Substitutions in an antibody Fv against a glutaredoxin-like protein

The target, a glutaredoxin-like protein from Dermabacteraceae: MTPPEGSAEPGLVSSSGARIVLLERPGCHLCEEAAEVVSRVAALTGEEVERVNIEANDELARRWSIEIPVVAVDGDVVAVYRVNEEELKAALVRGLRRPNPLFGAAARIFRRG

The starting Fv: VH: EVQLVQSGAEVKKPGASVKVSCKASGYTSTSYLIHWVRQAPGQGLEWIGYIEPKIGDATYRRKFQGRVTMTADTSTSTVYMELSSLRSEDTAVYYCARSYDSSGHKGMGYWGQGTLVTVSS VL: DVQVTQSPSSLSASVGDRVTITCRSSQSISYGNGFDFLSWYLHKPGKAPQLLIYEASIRYSGVPDRFSGSGSGTDFTLTISSLQPEDFATYYCQQYREGTVTFGQGTKVEIK

Structure prediction before any mutation:
């Protein structure tokens, strides 16, 4: 199953502003493994993680019930089922390219909003 | 421990329907996919479809679309597979199987004992 | 529609032999992060199938380490390093890329 391009899918953008979203549900062994990876990368990079239980929302359950865990960075799916630390780190760097990486601090000033 | 217990063997005539049950125990059944797989005599394994018991949605192999209905009764932790317009080639052992965890991963880690359905005149 | 084909369809072997079974899909069943949508099963007459390997290479709980899986993309292999009496059975690969499930036609491993 190929993850869709872009960020039109439900649940991929954090409501709390976290760059990393983990879609999961109880009883999911692969989700536990993904959470360990995500937690390590978050600690190393200083990024925030939002963990989303798809069972809490029927729309999320219907969309993702056969595709969890899902790890998203900045609204884009970067891993389904299994994530490794290096892939997630790379995705966080690629996400910084939305604003030009050479203008990281300057881009934040202009993005203020 | 996780167990899936199926209903007993059935003998049916062509044109009839059969409804096989699969009762889950040892866990809450609403978070895991339940698949149905059959094996006709001398043939390999054939996937029929799956149901997600929590939301009641089912996905069927195209070959069975229109003849199969999967339902769930969460109050009894039981799922059902009904196959209609039976033909002799529907004679098979029918298995229910659960995904090994709740991820939607289609590795089927737990299997029922099988239900023989015989279609003969 | 992804098809998977096993080879060989059957083989004869003795206890202690190394057995190799291949599974080839009609198109890639790997996902871009290296996830492989392939499982292997053992099936004996009169018993339910048993999951051996999931994600192409991960041994399911309780499966002896003589069973191993490898491969990616379109070509996958199940290896039994030293065949035991209980391993005479039919083996199936299973793909689940694209939301539906397909089993290979099976490989019967018979005693020689």
């Amino acid at each position: 199953m190929t993850p869709p391009e872009g960020s039109a899918e439900p649940g991929l953008v954090s409501s709390s502003g976290a760059r990393i979203v983990l879609l999961e549900r109880p009883g999911c062994h692969l989700c536990e493994e993904a959470a360990e990876v995500v937690s390590r990368v978050a600690a190393l990079t200083g990024e925030e993680v939002e963990r989303v239980n798809i069972e809490a929302n029927d729309e999320l359950a219907r969309r993702w019930s056969i595709e969890i865990p899902v790890v998203a960075v900045d609204g884009d799916v970067v891993a389904v089922y299994r994530v490794n630390e290096e892939e997630l780190k790379a995705a966080l760097v690629r996400g910084l390219r939305r604003p030009n990486p050479l203008f990281g601090a300057a881009a934040r000033i202009f993005r203020r909003g | 421990e996780v167990q899936l217990v199926q209903s007993g063997a059935e003998v049916k005539k062509p044109g009839a329907s059969v409804k096989v049950s699969c009762k889950a125990s040892g866990y809450t059944s609403t978070s895991y996919l339940i698949h149905w797989v059959r094996q006709a005599p001398g043939q390999g394994l054939e996937w029929i479809g799956y149901i997600e018991p929590k939301i009641g949605d089912a996905t069927y192999r195209r070959k069975f679309q229109g003849r199969v209905t999967m339902t769930a009764d969460t109050s009894t932790s039981t799922v059902y597979m009904e196959l209609s317009s039976l033909r002799s080639e529907d004679t098979a052992v029918y298995y229910c199987a659960r995904s090994y965890d709740s991820s939607g991963h289609k590795g089927m880690g737990y299997w029922g004992q099988g239900t023989l359905v015989t279609v003969s005149s | 529609d992804v098809q998977v084909t096993q080879s060989p369809s059957s083989l004869s072997a003795s206890v202690g032999d190394r057995v190799t079974i291949t599974c080839r899909s009609s198109q890639s069943i790997s996902y871009g992060n290296g996830f492989d949508f392939l499982s292997w099963y053992l099936h004996k007459p009169g018993k339910a199938p048993q999951l051996l390997i999931y994600e192409a290479s991960i041994r399911y709980s309780g499966v002896p380490d003589r069973f191993s899986g490898s491969g990616s993309g379109t070509d996958f292999t199940l290896t039994i390093s030293s065949l035991q009496p209980e391993d005479f059975a039919t083996y199936y690969c299973q793909q689940y890329r694209e939301g539906t499930v397909t089993f290979g036609q099976g490989t019967k491993v018979e005693i020689k």

The site spans target R25 to L30, a charged helical patch around E55 and R62, the S65 to I68 loop, and the stretch around Y81 and R82. Numbering is sequential along each chain. All structures and outcomes are inferred from computer predictions of the complex, and none is measured. Each mutant is made from the baseline, the best design so far, which at first is the starting Fv.

Is predicted binding tighter, looser or the same with heavy-chain Y50W and D101G plus light-chain F37Y?

Result: Far looser, and the Fv cannot be placed reliably. In the baseline, heavy-chain D101 in CDR-H3 hydrogen-bonds to the target H29 backbone, heavy-chain Y50 grazes target I66, and light-chain F37 rests against target Y81. Losing the hydrogen bond or enlarging either aromatic side chain could be responsible.

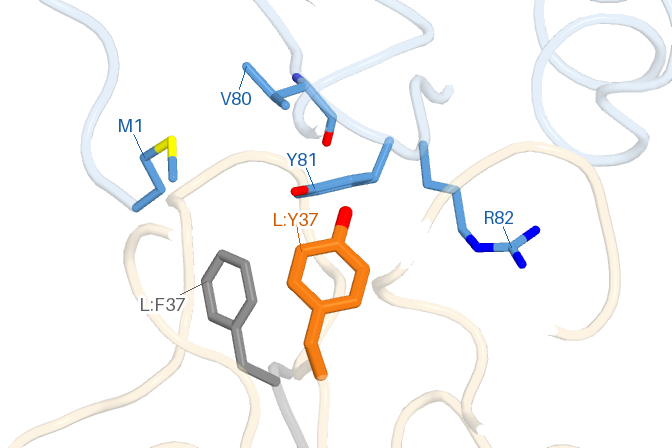
Light-chain F37Y is overlaid on the baseline pose, with the old side chain gray, the new one orange, and target V80, Y81 and R82 blue. Dashes in these pictures mark polar contacts in a single prediction; only those that persist from model to model count as bonds in the text.

With light-chain Y31V and N33R, is the Fv expected to hold the target as well as before?

Result: No, far less well, with no dependable pose. In baseline CDR-L1, Y31 lies against target V80, and N33 hydrogen-bonds to the backbone of target V80 and R82. Valine may be too short, and arginine too long, to preserve that fit.

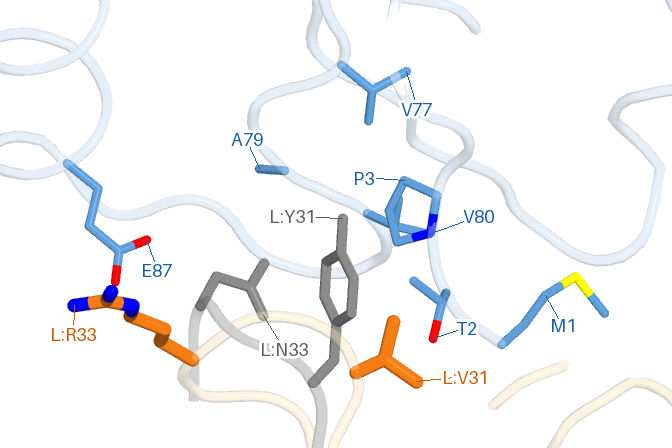
Light-chain Y31V and N33R are overlaid on the baseline pose near target A79, V80 and E87.

What do heavy-chain I55F and K106G do to predicted binding?

Result: They enhance it, and this mutant becomes the baseline. In CDR-H2, I55 meets only target R62, whereas phenylalanine covers D58, A61 and R62, plausibly because a broad ring suits the helix surface. Heavy-chain K106G gives up a faint contact with target I66, and heavy-chain K54 trades packing against target E55 for a salt bridge with D58. Neither substitution is tested alone.

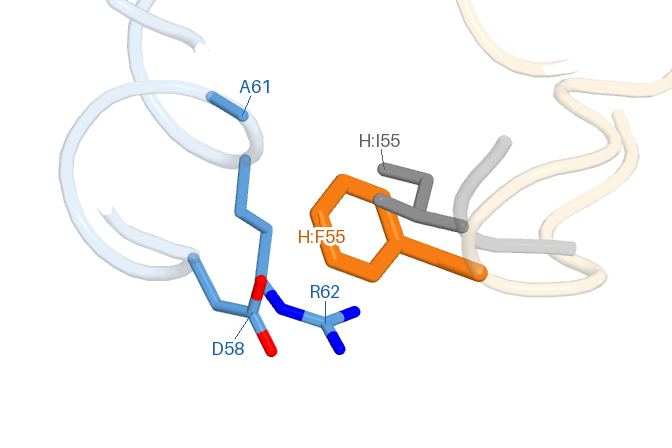
Heavy-chain I55F is shown with target D58, A61 and R62.

Do heavy-chain D101Y and S102G improve predicted binding?

Result: No, they make it worse. Heavy-chain S102 hydrogen-bonds to target R25 and the backbone of P26, G27 and C28, and heavy-chain D101 extends this network to target H29. In the mutant, tyrosine lies against target S65 and I66, while glycine only brushes I68 and Y81. The new packing apparently cannot replace the hydrogen bonds.

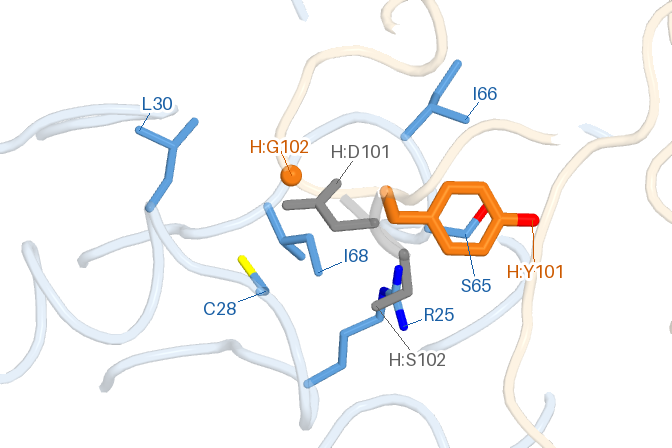
Heavy-chain D101Y and S102G are shown near target R25, C28, S65 and I66, with the baseline overlaid on the mutant pose.

What is the computed verdict on heavy-chain S31D and Y100R: tighter, looser or the same?

Result: Looser. S31 in CDR-H1 hydrogen-bonds to target E55, and aspartate instead puts a negative charge beside that glutamate, where repulsion is likely. Heavy-chain Y100 lightly touches target H29 and L30, while arginine keeps only the slight H29 contact, so losing the ring may also matter.

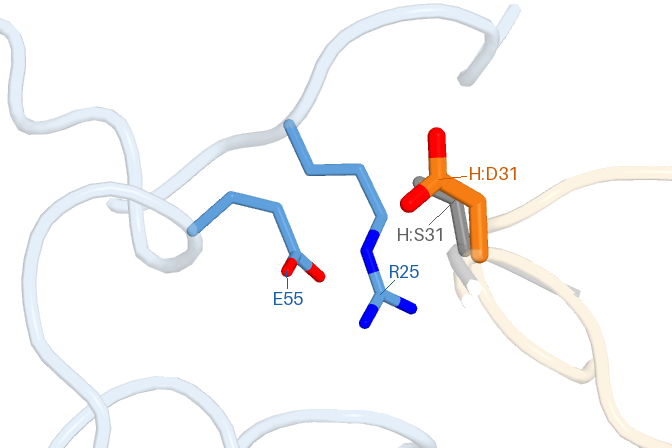
Heavy-chain S31D is shown with target R25 and E55.

Does the modelled Fv hold on as well with heavy-chain S102F and H105R?

Result: No, it holds on less well. Phenylalanine still covers target R25 through C28 but makes none of serine's hydrogen bonds. Arginine contacts target I66 more fully than histidine does. The loss despite this packing suggests that the target loop's backbone needs a polar partner.

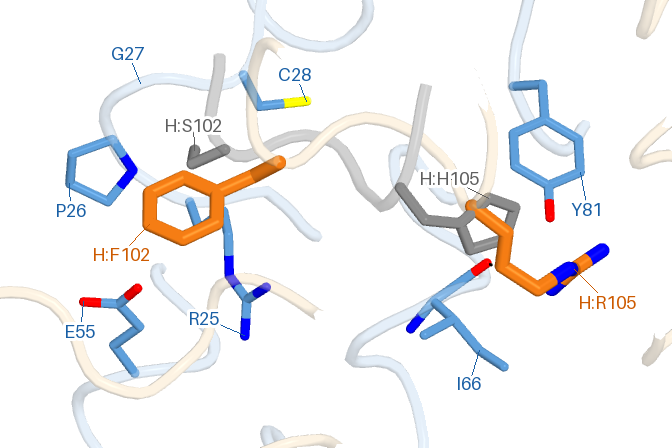
Heavy-chain S102F and H105R are shown with target R25 through C28 and I66.

How do heavy-chain Y100L and S103M affect predicted binding?

Result: They impair it greatly. Leucine loses tyrosine's light contacts with target H29 and L30, while methionine keeps serine's contact with L30 and adds I68. Heavy-chain K54 exchanges its salt bridge to target E55 for a hydrogen bond to that residue's backbone. These modest shifts do not readily explain so large a drop.

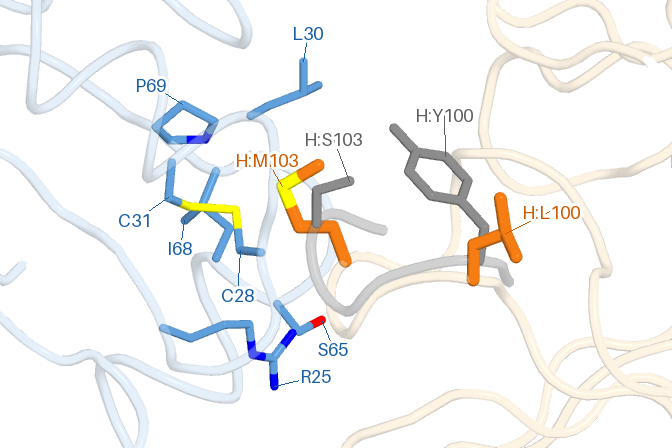
Heavy-chain Y100L and S103M are shown with target C28, L30 and I68.

Is binding predicted to improve with heavy-chain S31N and S102D plus light-chain G34A?

Result: No, it becomes much worse, and no reliable complex emerges. Aspartate cannot donate hydrogen bonds as the heavy-chain S102 hydroxyl does, which may disrupt the network along target R25 to C28. The other substitutions could disturb the bond from heavy-chain S31 to target E55, or the turn at light-chain G34 beside target R82.

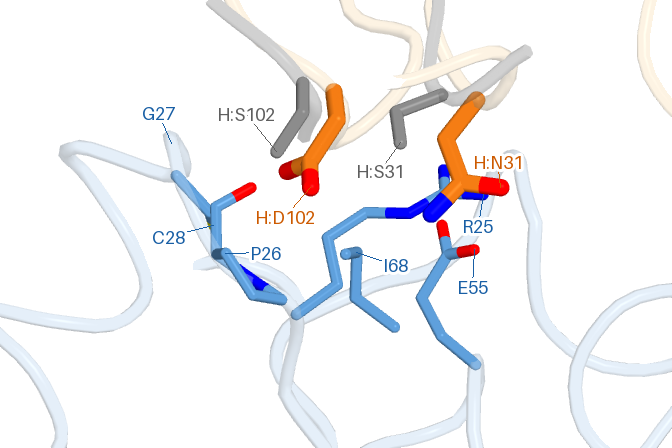
Heavy-chain S31N and S102D are overlaid on the baseline pose near target R25 through C28 and E55.

Do heavy-chain D101M and H105E plus light-chain Y31F leave predicted binding tighter, looser or the same?

Result: Far looser, with the pose too uncertain to interpret. Methionine lacks the carboxylate that bonds to the target H29 backbone, and glutamate would bring a charge near hydrophobic target I66. Light-chain Y31, which lies against target V80 and Y81, loses its hydroxyl. The three effects cannot be separated.

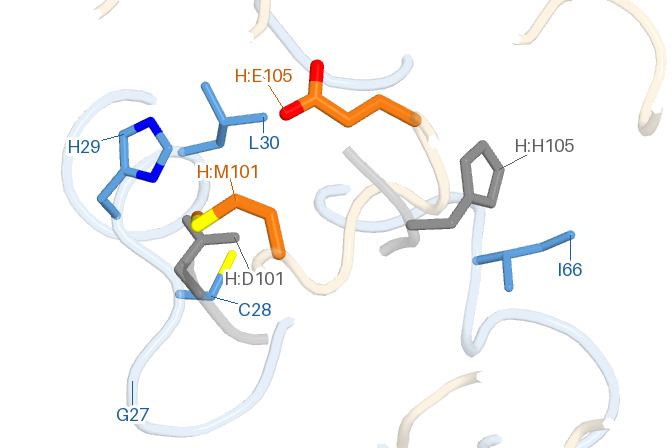
Heavy-chain D101M and H105E are shown with target C28, H29 and I66.

Is the heavy-chain F55R and S103F mutant expected to hold the target as well as the baseline?

Result: Yes, about as well, and the baseline stays. Arginine keeps the packing against target D58, A61 and R62 and adds salt bridges to E55 and D58. Heavy-chain F103 reaches beyond target L30 to I68 and Y81. These gains may be offset, since heavy-chain K54 loses its bridge to target D58, and heavy-chain E52 loses its bond to target S65 and sits near the like-charged target E55.

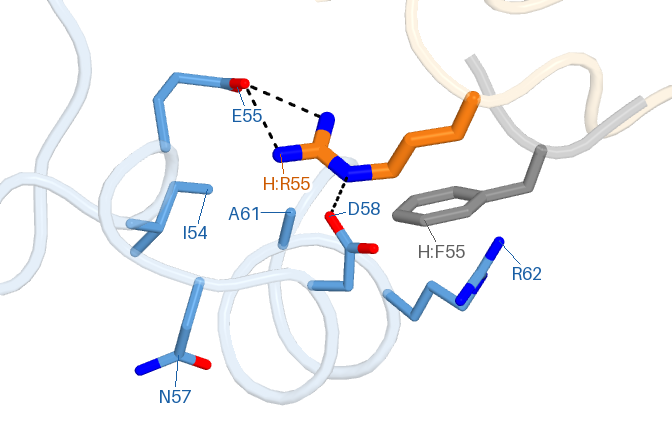
Heavy-chain F55R is shown with target E55, D58, A61 and R62.

What happens to computed binding with heavy-chain Y100I and S103T?

Result: It weakens. Isoleucine loses tyrosine's slight contacts with target H29 and L30, and threonine meets target C28 and I68 where serine meets L30. Heavy-chain H105 gains a bond to the target I66 backbone, but heavy-chain S102 loses its bond to target C28. The two beta-branched residues may distort CDR-H3.

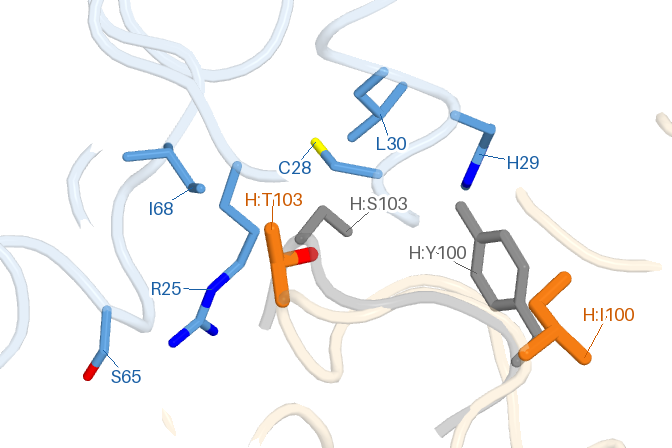
Heavy-chain Y100I and S103T are shown with target C28, H29, L30 and I68.

Do heavy-chain S31Y and E52Y plus light-chain Y54S improve predicted binding?

Result: Yes, and all three enter the baseline. Heavy-chain Y31 replaces serine's bond to target E55 with packing against R25, P26 and E55 and a bond to the P26 backbone. Where glutamate bonds to target S65, heavy-chain Y52 rests against it and hydrogen-bonds to target R25 and E55. Tyrosine may suit this mixed-charge patch by offering a ring and a neutral hydroxyl. The light-chain framework substitution removes a marginal contact with target H29.

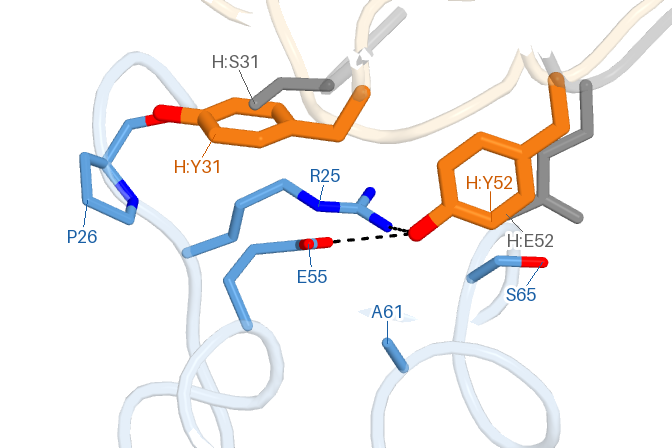
Heavy-chain S31Y and E52Y are shown with target R25, P26, E55 and S65.

Is modelled binding tighter, looser or the same with heavy-chain F55W, D57S and Y100T?

Result: Far looser. Target R62 loses two partners, as tryptophan covers only target D58 and A61 and serine cannot keep aspartate's salt bridge. Heavy-chain Y100, which in this baseline both packs against and hydrogen-bonds to target H29, gives way to a threonine with no lasting contact. Any of these losses could contribute.

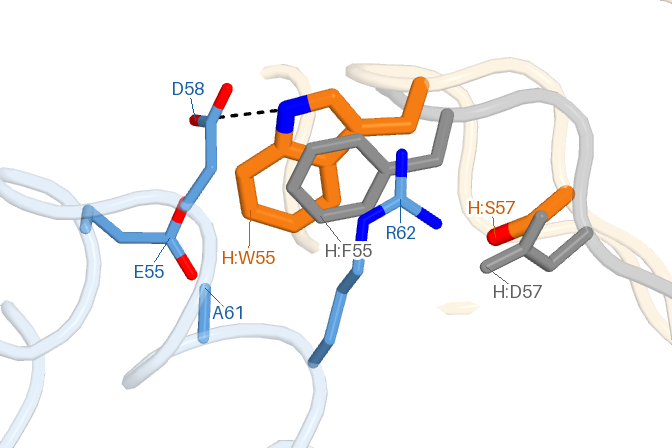
Heavy-chain F55W and D57S are shown with target D58, A61 and R62.

Does the predicted hold stay as strong with heavy-chain Y52V and light-chain Y31R?

Result: No, it is far weaker. Valine loses tyrosine's contacts with target R25, E55 and S65, and heavy-chain Y31 stops packing against target R25 and P26. The light-chain arginine still lies against target V80 and Y81. The contacts thus point toward the heavy-chain substitution, although the added charge may also hurt.

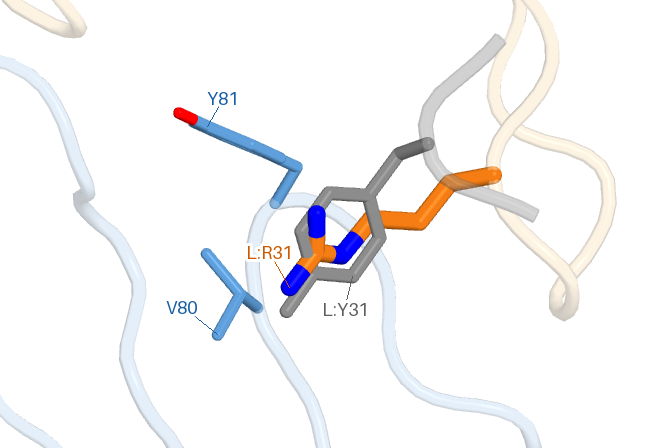
Light-chain Y31R is shown with target V80 and Y81.

What effect are heavy-chain Y31S and K54R expected to have on binding?

Result: They leave it about unchanged, and the baseline stays. Serine gives up tyrosine's packing but restores a hydrogen bond to target E55. Arginine forms a salt bridge with target D58 in place of lysine's with E55, and rests against E55 and A61. Either heavy-chain Y31 adds little, or the arginine compensates for its loss.

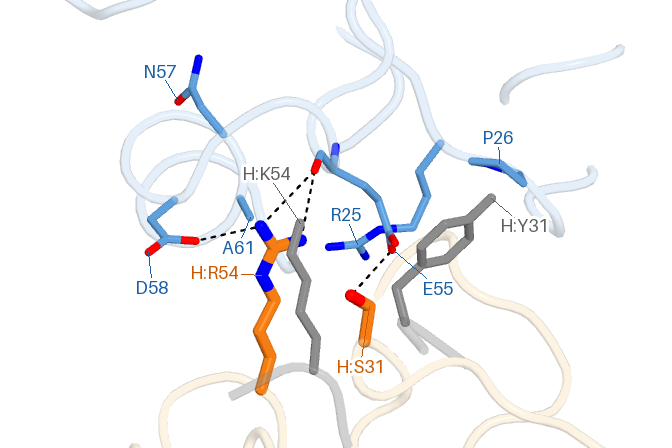
Heavy-chain Y31S and K54R are shown with target R25, P26, E55 and D58.

Do light-chain F35L and E55Y improve computed binding?

Result: Yes, and both are kept. Leucine in CDR-L1 contacts target L30, Y81 and R82 as phenylalanine does. In CDR-L2, tyrosine trades glutamate's bond to target H29 and salt bridge to R82 for packing against L30. Light-chain N33 engages target R82 more closely, while light-chain contacts with target V80 and the bridge from heavy-chain D57 to target R62 disappear. Covering the hydrophobic target L30 may outweigh these losses.

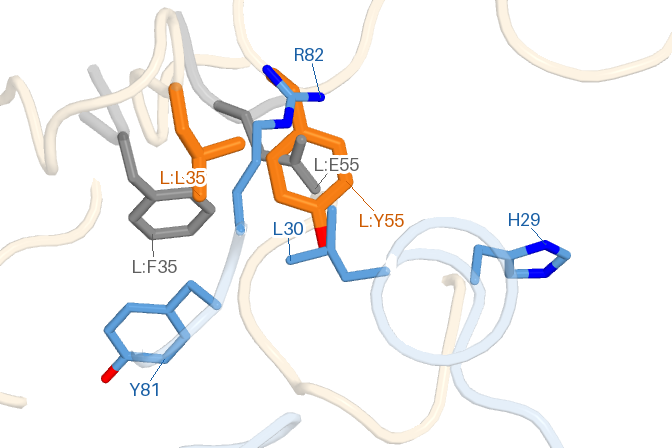
Light-chain F35L and E55Y are shown with target H29, L30, Y81 and R82.

The best design overall carries heavy-chain S31Y, E52Y, I55F and K106G with light-chain F35L, Y54S and E55Y, and is predicted to bind far better than the start. Its sequence: VH: EVQLVQSGAEVKKPGASVKVSCKASGYTSTYYLIHWVRQAPGQGLEWIGYIYPKFGDATYRRKFQGRVTMTADTSTSTVYMELSSLRSEDTAVYYCARSYDSSGHGGMGYWGQGTLVTVSS VL: DVQVTQSPSSLSASVGDRVTITCRSSQSISYGNGLDFLSWYLHKPGKAPQLLISYASIRYSGVPDRFSGSGSGTDFTLTISSLQPEDFATYYCQQYREGTVTFGQGTKVEIK

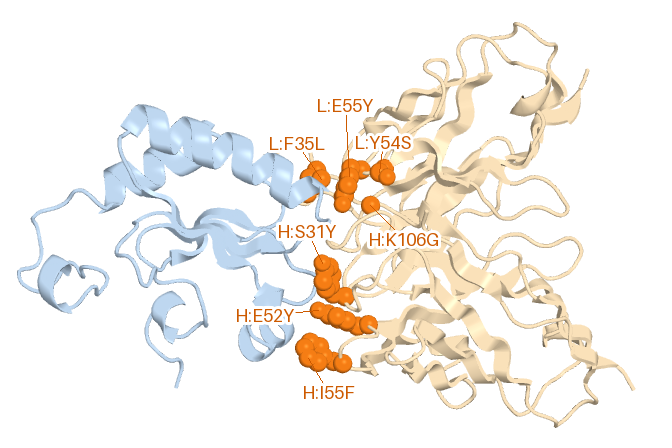
The whole final complex shows the target in pale blue and the Fv in pale orange, with side chains that differ from the start as orange spheres.

Along target R25 to H29, the predictions favor short hydrogen-bonding side chains, heavy-chain D101 and S102, with heavy-chain Y100 beside them. Every mutant that replaces one of these fares worse, though always alongside other substitutions. Near the target's charged helical patch, they favor tyrosine at heavy-chain 52, a positive residue at 54, and a side chain at 55 that spans target D58, A61 and R62, as phenylalanine and arginine do. Heavy-chain 31 appears to accept tyrosine or serine.

Around target L30, Y81 and R82, the predictions favor aromatic or hydrophobic cover from light-chain Y31, L35, F37 and Y55, with light-chain N33 supplying hydrogen bonds. They argue against placing an acid beside target E55, shrinking heavy-chain Y52, or trading the CDR-H3 hydrogen bonds for bulk.